Student: The target is a FAS1 domain-containing protein from Dehalococcoides.

Target sequence: MLDLIDTASANLNLSILCKAVTQVGLIVTLRGGPFTILAPDNDAFAKIPEGMLDYLMENESELKSVMLYHIIPGRYTAGELSKLYSINTALDKPVEIQISGKILAINTAHIVTKDIETANGLIHVIDKVLFPLK

Starting minibinder: QVERREGGPTYLIYRFPRSIAEFRLFEKKGYAYVFVIFDGDYFEEKFPTEREARRFIREFIRERQ

Co-folded model of the target and the binder:
């Protein structure tokens, strides 16, 4: 079974996330774990306004904070997340969890592919990049 | 004041009774940008000058008091 990094790298729709994770130096961390990654797909990255996207790609420490905000320590299925109002991230700032009908939202991002199992954690693909408050 | 050489944007945070707005003011290619995080969502506005960007921030806050 592939780990989190190898699983994400094999998915062409997660290529921007993988580049960002590599750029900010989180590969070694993410081979440990267990972690649950809230993984924005390439369409999710495309929704970032041009000004902020350019700024993040030029400012590695801010990009790293955003990447850490997508990492939850531990293994959490979408079903387990749906029982919580919030959960803390590797940035030590929480995300809020909401259910609307059958849609599970993390802040305002929707999980579009849930429960991707890996050797050292889970991946949930989300449709919007999460931004932490300062 | 926040220094802006190679660093990040200017961060402005305002707490409403039930929500928080964060504004990130930065300059790119001669324009002033305001990235807004509000109610877990975000958007961005572009202005010719920093003065206009800061006016937007003040009006955003005032309209939601």
């Amino acid at each position: 079974m592939l780990d989190l990094i190898d699983t994400a790298s094999a998915n062409l729709n997660l290529s921007i996330l993988c580049k960002a994770v590599t750029q900010v130096g989180l590969i070694v961390t993410l081979r440990g774990g267990p972690f649950t990654i809230l993984a924005p797909d390439n369409d999710a990255f495309a929704k970032i306004p041009e000004g902020m996207l350019d700024y993040l790609m030029e400012n590695e420490s801010e990009l790293k904070s955003v990447m850490l905000y997508h990492i939850i320590p531990g293994r959490y299925t979408a079903g387990e997340l749906s029982k919580l109002y919030s959960i803390n991230t590797a940035l030590d700032k929480p995300v809020e969890i909401q259910i609307s009908g059958k849609i599970l939202a993390i802040n305002t991002a929707h999980i579009v592919t849930k429960d991707i199992e890996t050797a050292n954690g889970l991946i949930h693909v989300i449709d919007k990049v999460l931004f932490p408050l300062k | 004041q926040v220094e802006r050489r190679e660093g990040g944007p200017t961060y402005l945070i305002y707490r409403f009774p039930r929500s928080i707005a964060e504004f990130r003011l930065f300059e790119k290619k001669g324009y002033a940008y305001v990235f807004v995080i509000f109610d877990g969502d975000y958007f961005e506005e572009k202005f010719p000058t920093e003065r206009e960007a800061r006016r937007f921030i003040r009006e955003f806050i005032r309209e939601r008091q």

Tutor: All structures and binding effects discussed here are computed predictions, not measurements.

Student: The binder's F35 rests against target P49, M52 and F131. What does F35Q do?

Tutor: It ranks far lower than the start, and the binder cannot be placed reliably. A polar amide is probably a poor substitute for a ring on this nonpolar patch.

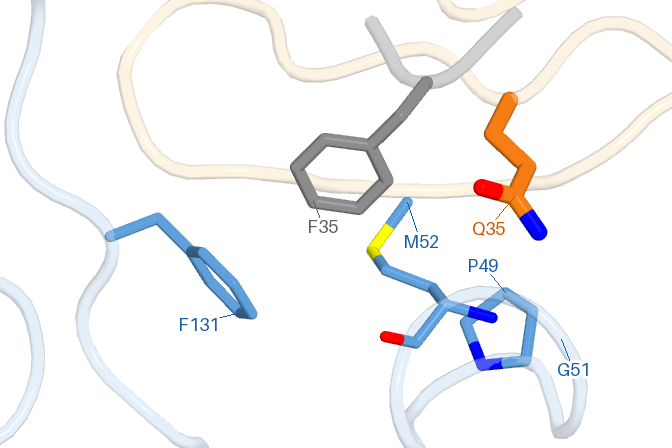
F35Q near target P49, M52 and F131, with the old side chain gray, the new one orange and target residues blue. Throughout, dashed lines are the polar contacts of just the one model drawn; the discussion ignores those that don't recur across predictions.

Student: The binder's loop residue G40 makes a backbone hydrogen bond to target T108. What about G40L?

Tutor: This variant comes out far ahead and becomes the current lead. Leucine keeps that bond and reaches target E96 and N107, while binder Y42 gains contact with target V129. The added side chain likely covers surface that glycine leaves exposed.

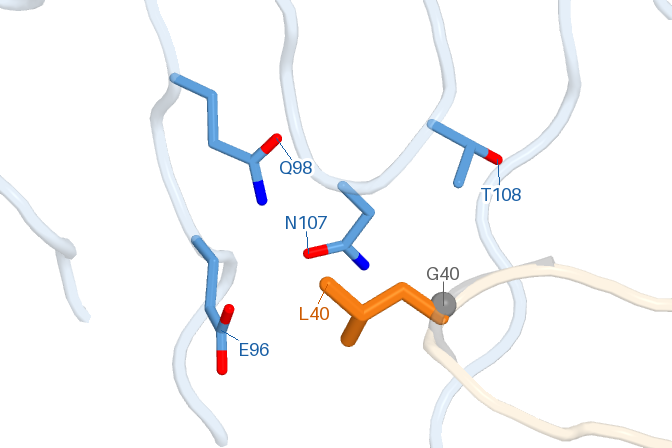
G40L beside target E96, N107 and T108.

Student: On the binder's third strand, F26 lies against target G51 and M52. How does F26K fare?

Tutor: It ranks lower than the current lead. Lysine only grazes target G51, M52 and Y55, and binder R24, K28 and Y33 each lose packing. The ring may help seat its neighbours.

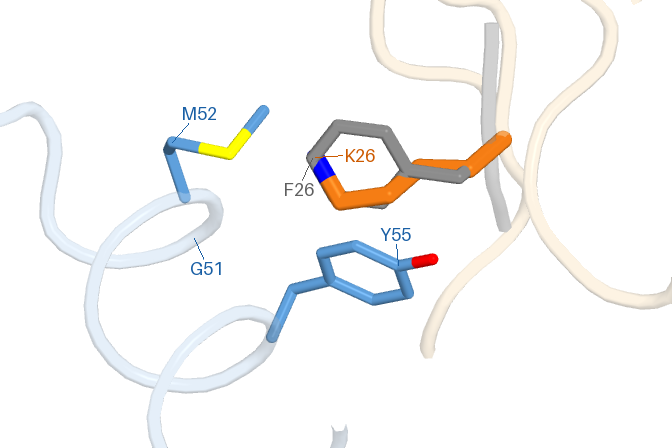
F26K with target G51, M52 and Y55.

Student: Binder K28 touches target D54 and forms a salt bridge with E58. And K28R?

Tutor: It ranks higher and is carried forward. Arginine pairs with both acids, plausibly because its broad charged group can span them. Binder R5 also gains a salt bridge with target E62, though near the like-charged K134, and binder I20 leaves target L133.

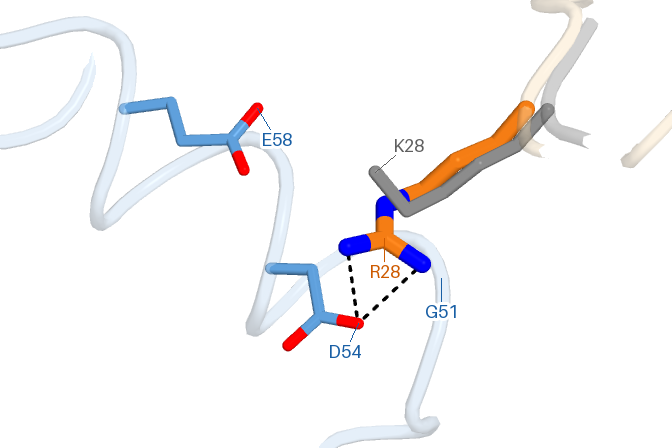
K28R near target D54 and E58.

Student: What if F35I replaces the binder's ring over target P49, M52 and F131?

Tutor: The variant falls far behind. Isoleucine touches target M52, Y55 and F131 but misses P49, suggesting that hydrophobicity without the ring's shape is not enough.

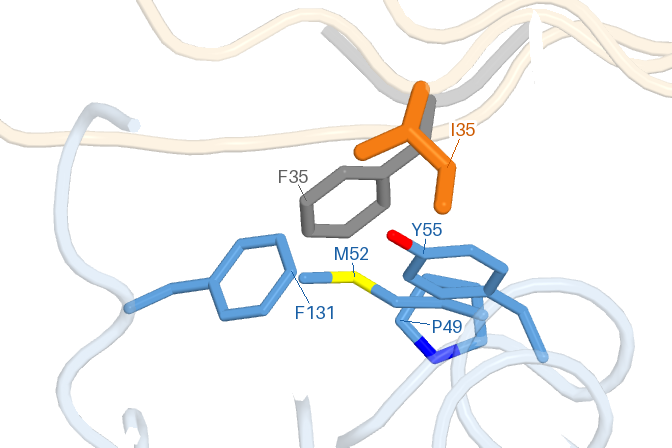
F35I among target P49, M52, Y55 and F131.

Student: And F26L, where the binder meets target G51 and M52?

Tutor: That ranks far lower, with no dependable bound arrangement. Branched leucine may fit less well than a flat ring against the helix backbone exposed at target G51.

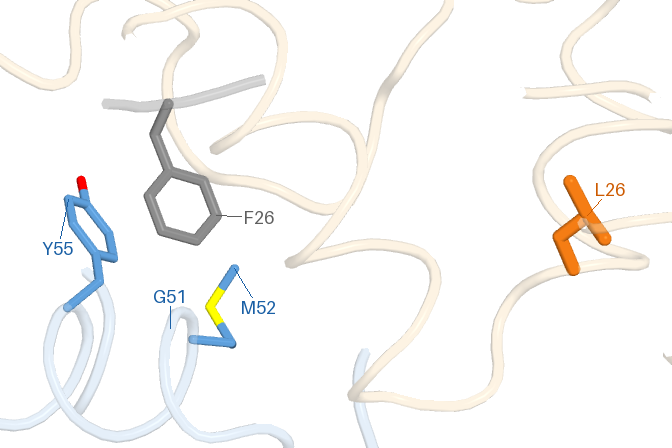
F26L, superimposed on the earlier design's pose, with target G51, M52 and Y55.

Student: How about F35V, at the binder's contact with target P49, M52 and F131?

Tutor: It comes out far behind, and its placement is uncertain. Valine is probably too short to cover the patch.

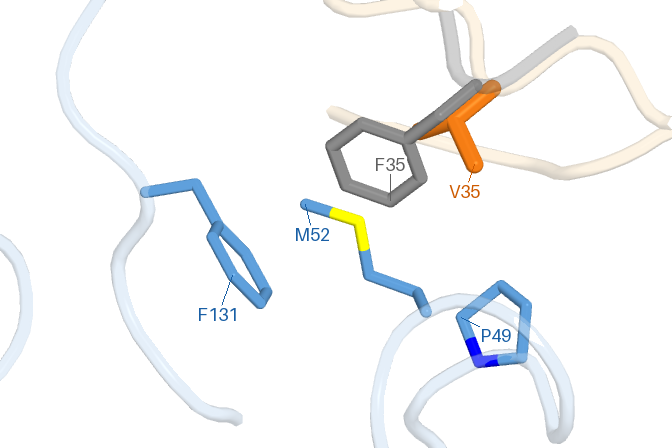
F35V beside target P49, M52 and F131.

Student: P9, on the binder's second strand, touches target Y55. What happens with P9M?

Tutor: It comes out ahead, joining G40L+K28R in the current lead. Methionine contacts target M52 as well as Y55. Binder E6 now pairs with target K134, and the binder's G7 backbone bonds to Y55. Binder R5 and Y11 lose their links to target E62, and R5 is no longer close to K134. Replacing rigid proline may let this stretch settle differently.

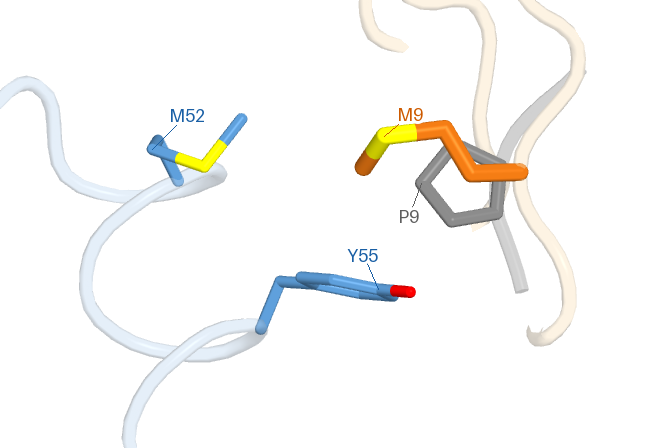
P9M with target M52 and Y55.

Student: Binder R28 pairs with target D54 and E58. What does swapping back, R28K, do now?

Tutor: The ranking is about level, so R28 stays. Lysine keeps only the bridge to E58. The contacts don't explain why arginine's earlier advantage fails to show here.

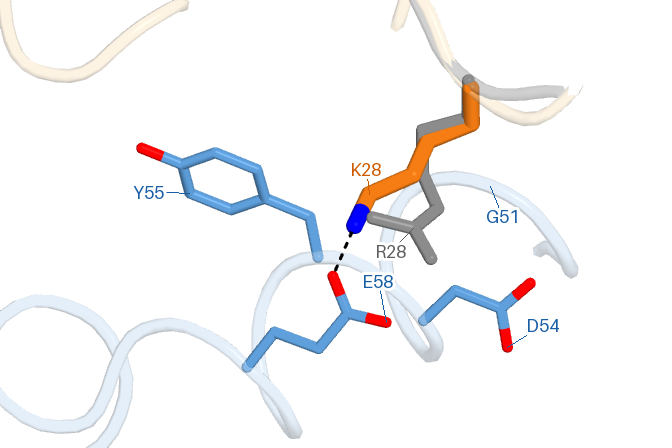
R28K beside target D54 and E58.

Student: Binder M9 sits against target M52 and Y55. How does M9I compare?

Tutor: It ranks about the same, and methionine remains. Isoleucine touches only Y55, so reaching M52 seems dispensable.

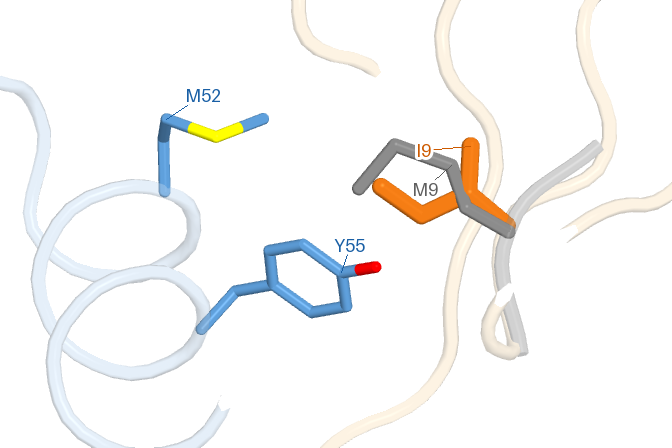
M9I near target M52 and Y55.

Student: And M9L, replacing that same contact with target M52 and Y55?

Tutor: Another near tie leaves the current lead unchanged. Leucine also keeps just Y55. Having a nonpolar residue other than proline may be what counts.

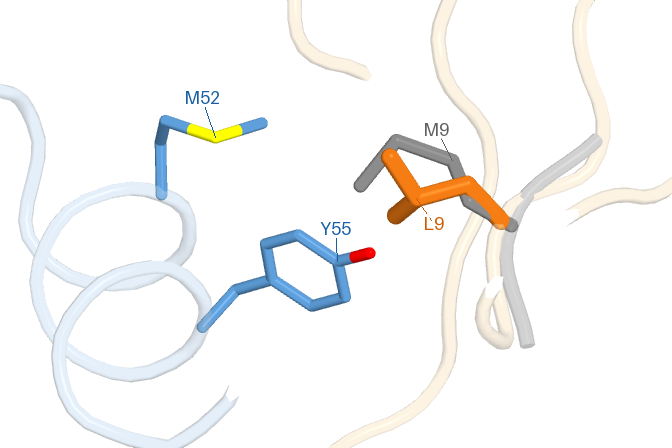
M9L alongside target M52 and Y55.

Student: F35G removes the binder side chain facing target P49, M52 and F131. What follows?

Tutor: The design ranks far lower. Glycine makes no lasting contact with the target. Binder I37 and Y42 pick up target F131 and M52 respectively, but Y42 loses its hydrogen bond to target V129. The neighbours apparently cannot make up for the missing ring.

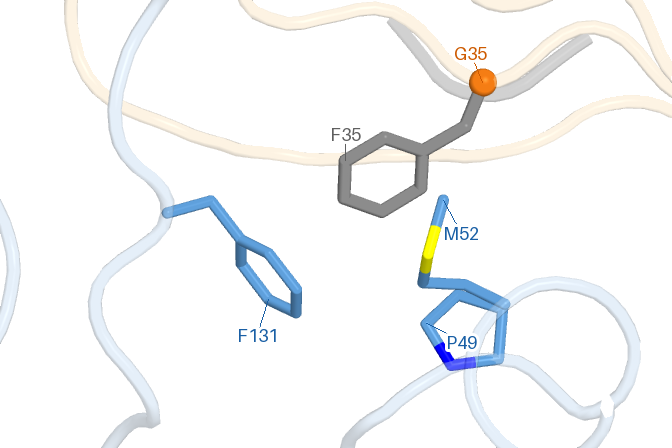
F35G with target P49, M52 and F131.

Student: On the binder's fifth strand, Y42 nestles among target P49, K128, V129 and F131, bonding to the V129 backbone. What about Y42R?

Tutor: It lands far behind in the prediction. Arginine merely brushes target P49, T108 and F131, and binder L40 loses contact with target E96. Tyrosine's combination of ring and hydroxyl likely suits this site, while a positive charge near target K128 may not.

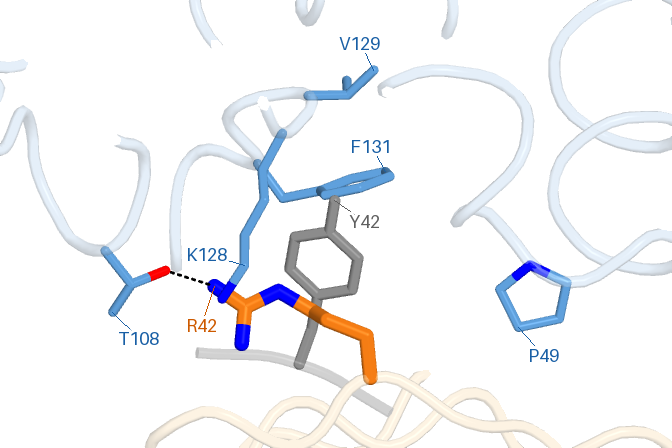
Y42R among target P49, K128, V129 and F131.

Student: Binder E44 touches target P49 and G51 and hydrogen-bonds to the backbone of G51 and M52. How does E44W do?

Tutor: It ranks far below the current lead. Tryptophan keeps P49 but bonds to the target's K47 backbone instead, and binder Y42 loses some packing. Glutamate probably caps the start of the target helix by accepting hydrogen bonds from its backbone, which tryptophan's side chain cannot do.

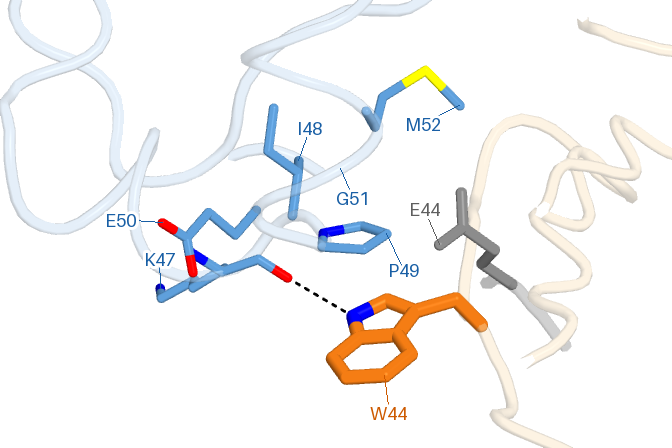
E44W near target K47, P49, G51 and M52.

Student: Binder L40 leans on target E96 and N107. What does L40M change?

Tutor: The two rank about equally, and leucine stays. Methionine touches the same residues and shows the backbone bond to target T108, which the current lead no longer makes. Either side chain seems able to cover this spot.

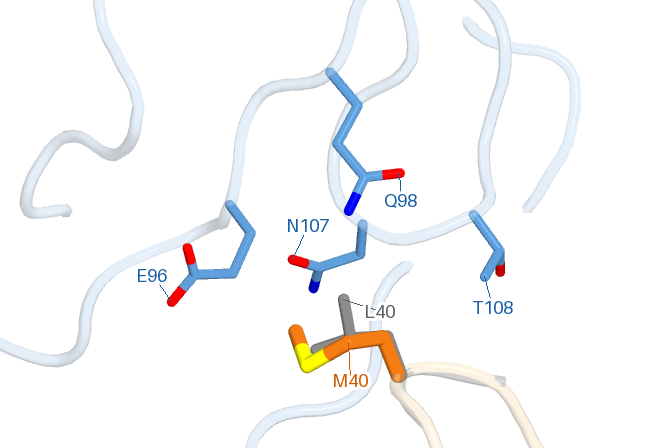
L40M with target E96, N107 and T108.

Student: What about F26H, at the binder's contact with target G51 and M52?

Tutor: It comes out roughly even, so phenylalanine is kept. Histidine holds on to G51 but not M52. Since lysine and leucine both fall behind, a flat ring looks like the important feature.

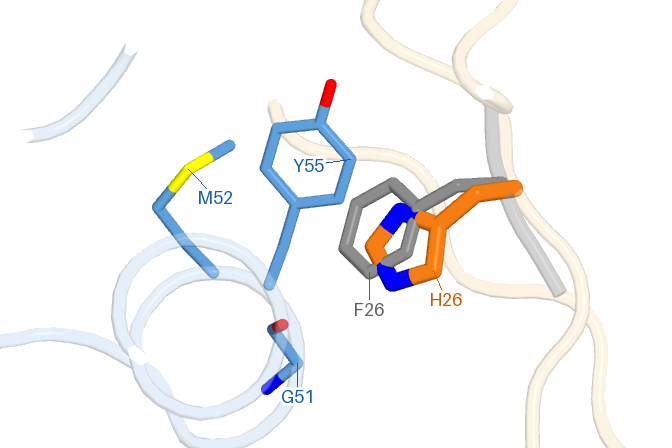
F26H beside target G51, M52 and Y55.

Student: Binder D41 touches target T108 and forms a salt bridge with K128. And D41E?

Tutor: The ranking hardly moves, and aspartate stays. Glutamate preserves both contacts and adds a hydrogen bond to T108, so either acid appears to serve.

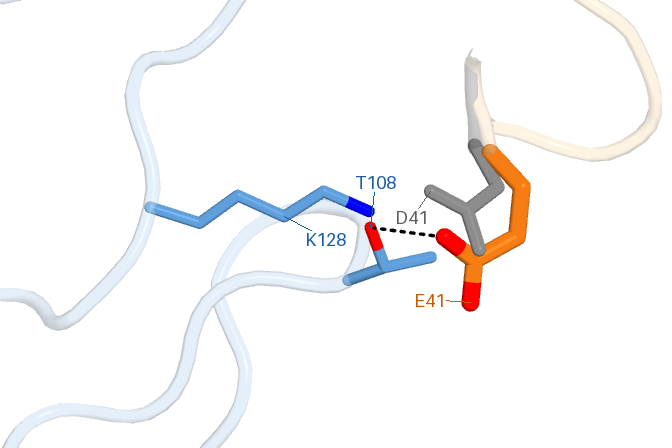
D41E near target T108 and K128.

Student: Which design ranks highest overall?

Tutor: The current lead, P9M+K28R+G40L, though several variants roughly match it. It comes out far ahead of the start, and its interface is predicted with confidence.

Final sequence: QVERREGGMTYLIYRFPRSIAEFRLFERKGYAYVFVIFDLDYFEEKFPTEREARRFIREFIRERQ

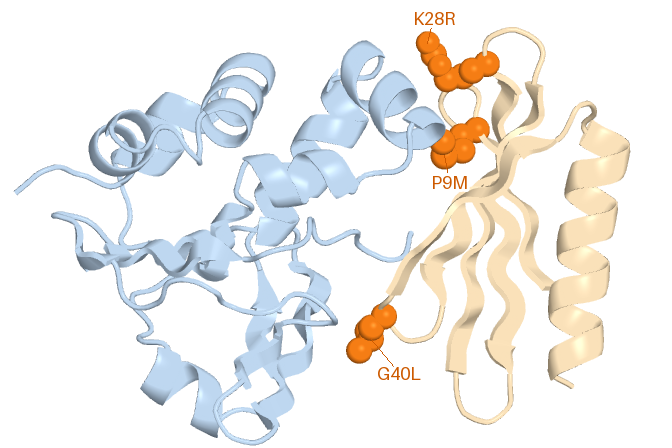
The final complex, with the target pale blue, the binder pale orange and side chains that differ from the start as orange spheres.

Student: What does this target want from a binder?

Tutor: The predictions favor aromatic rings on the binder's strands: F35 over target P49, M52 and F131, Y42 beside it bonding to the target's V129 backbone, and phenylalanine or histidine at position 26 against target G51. They also favor binder E44 at the backbone of target G51 and M52.

Around that core, predicted binding benefits from leucine or methionine at binder position 40, and from methionine, isoleucine or leucine at 9. Either acid at binder position 41 pairs with target K128. Arginine at binder position 28 meets target D54 and E58, although lysine does about as well once M9 is present.

The swaps to avoid in the binder, by these predictions, are small, branched or polar replacements for F35, lysine or leucine at 26, arginine at 42 and tryptophan at 44.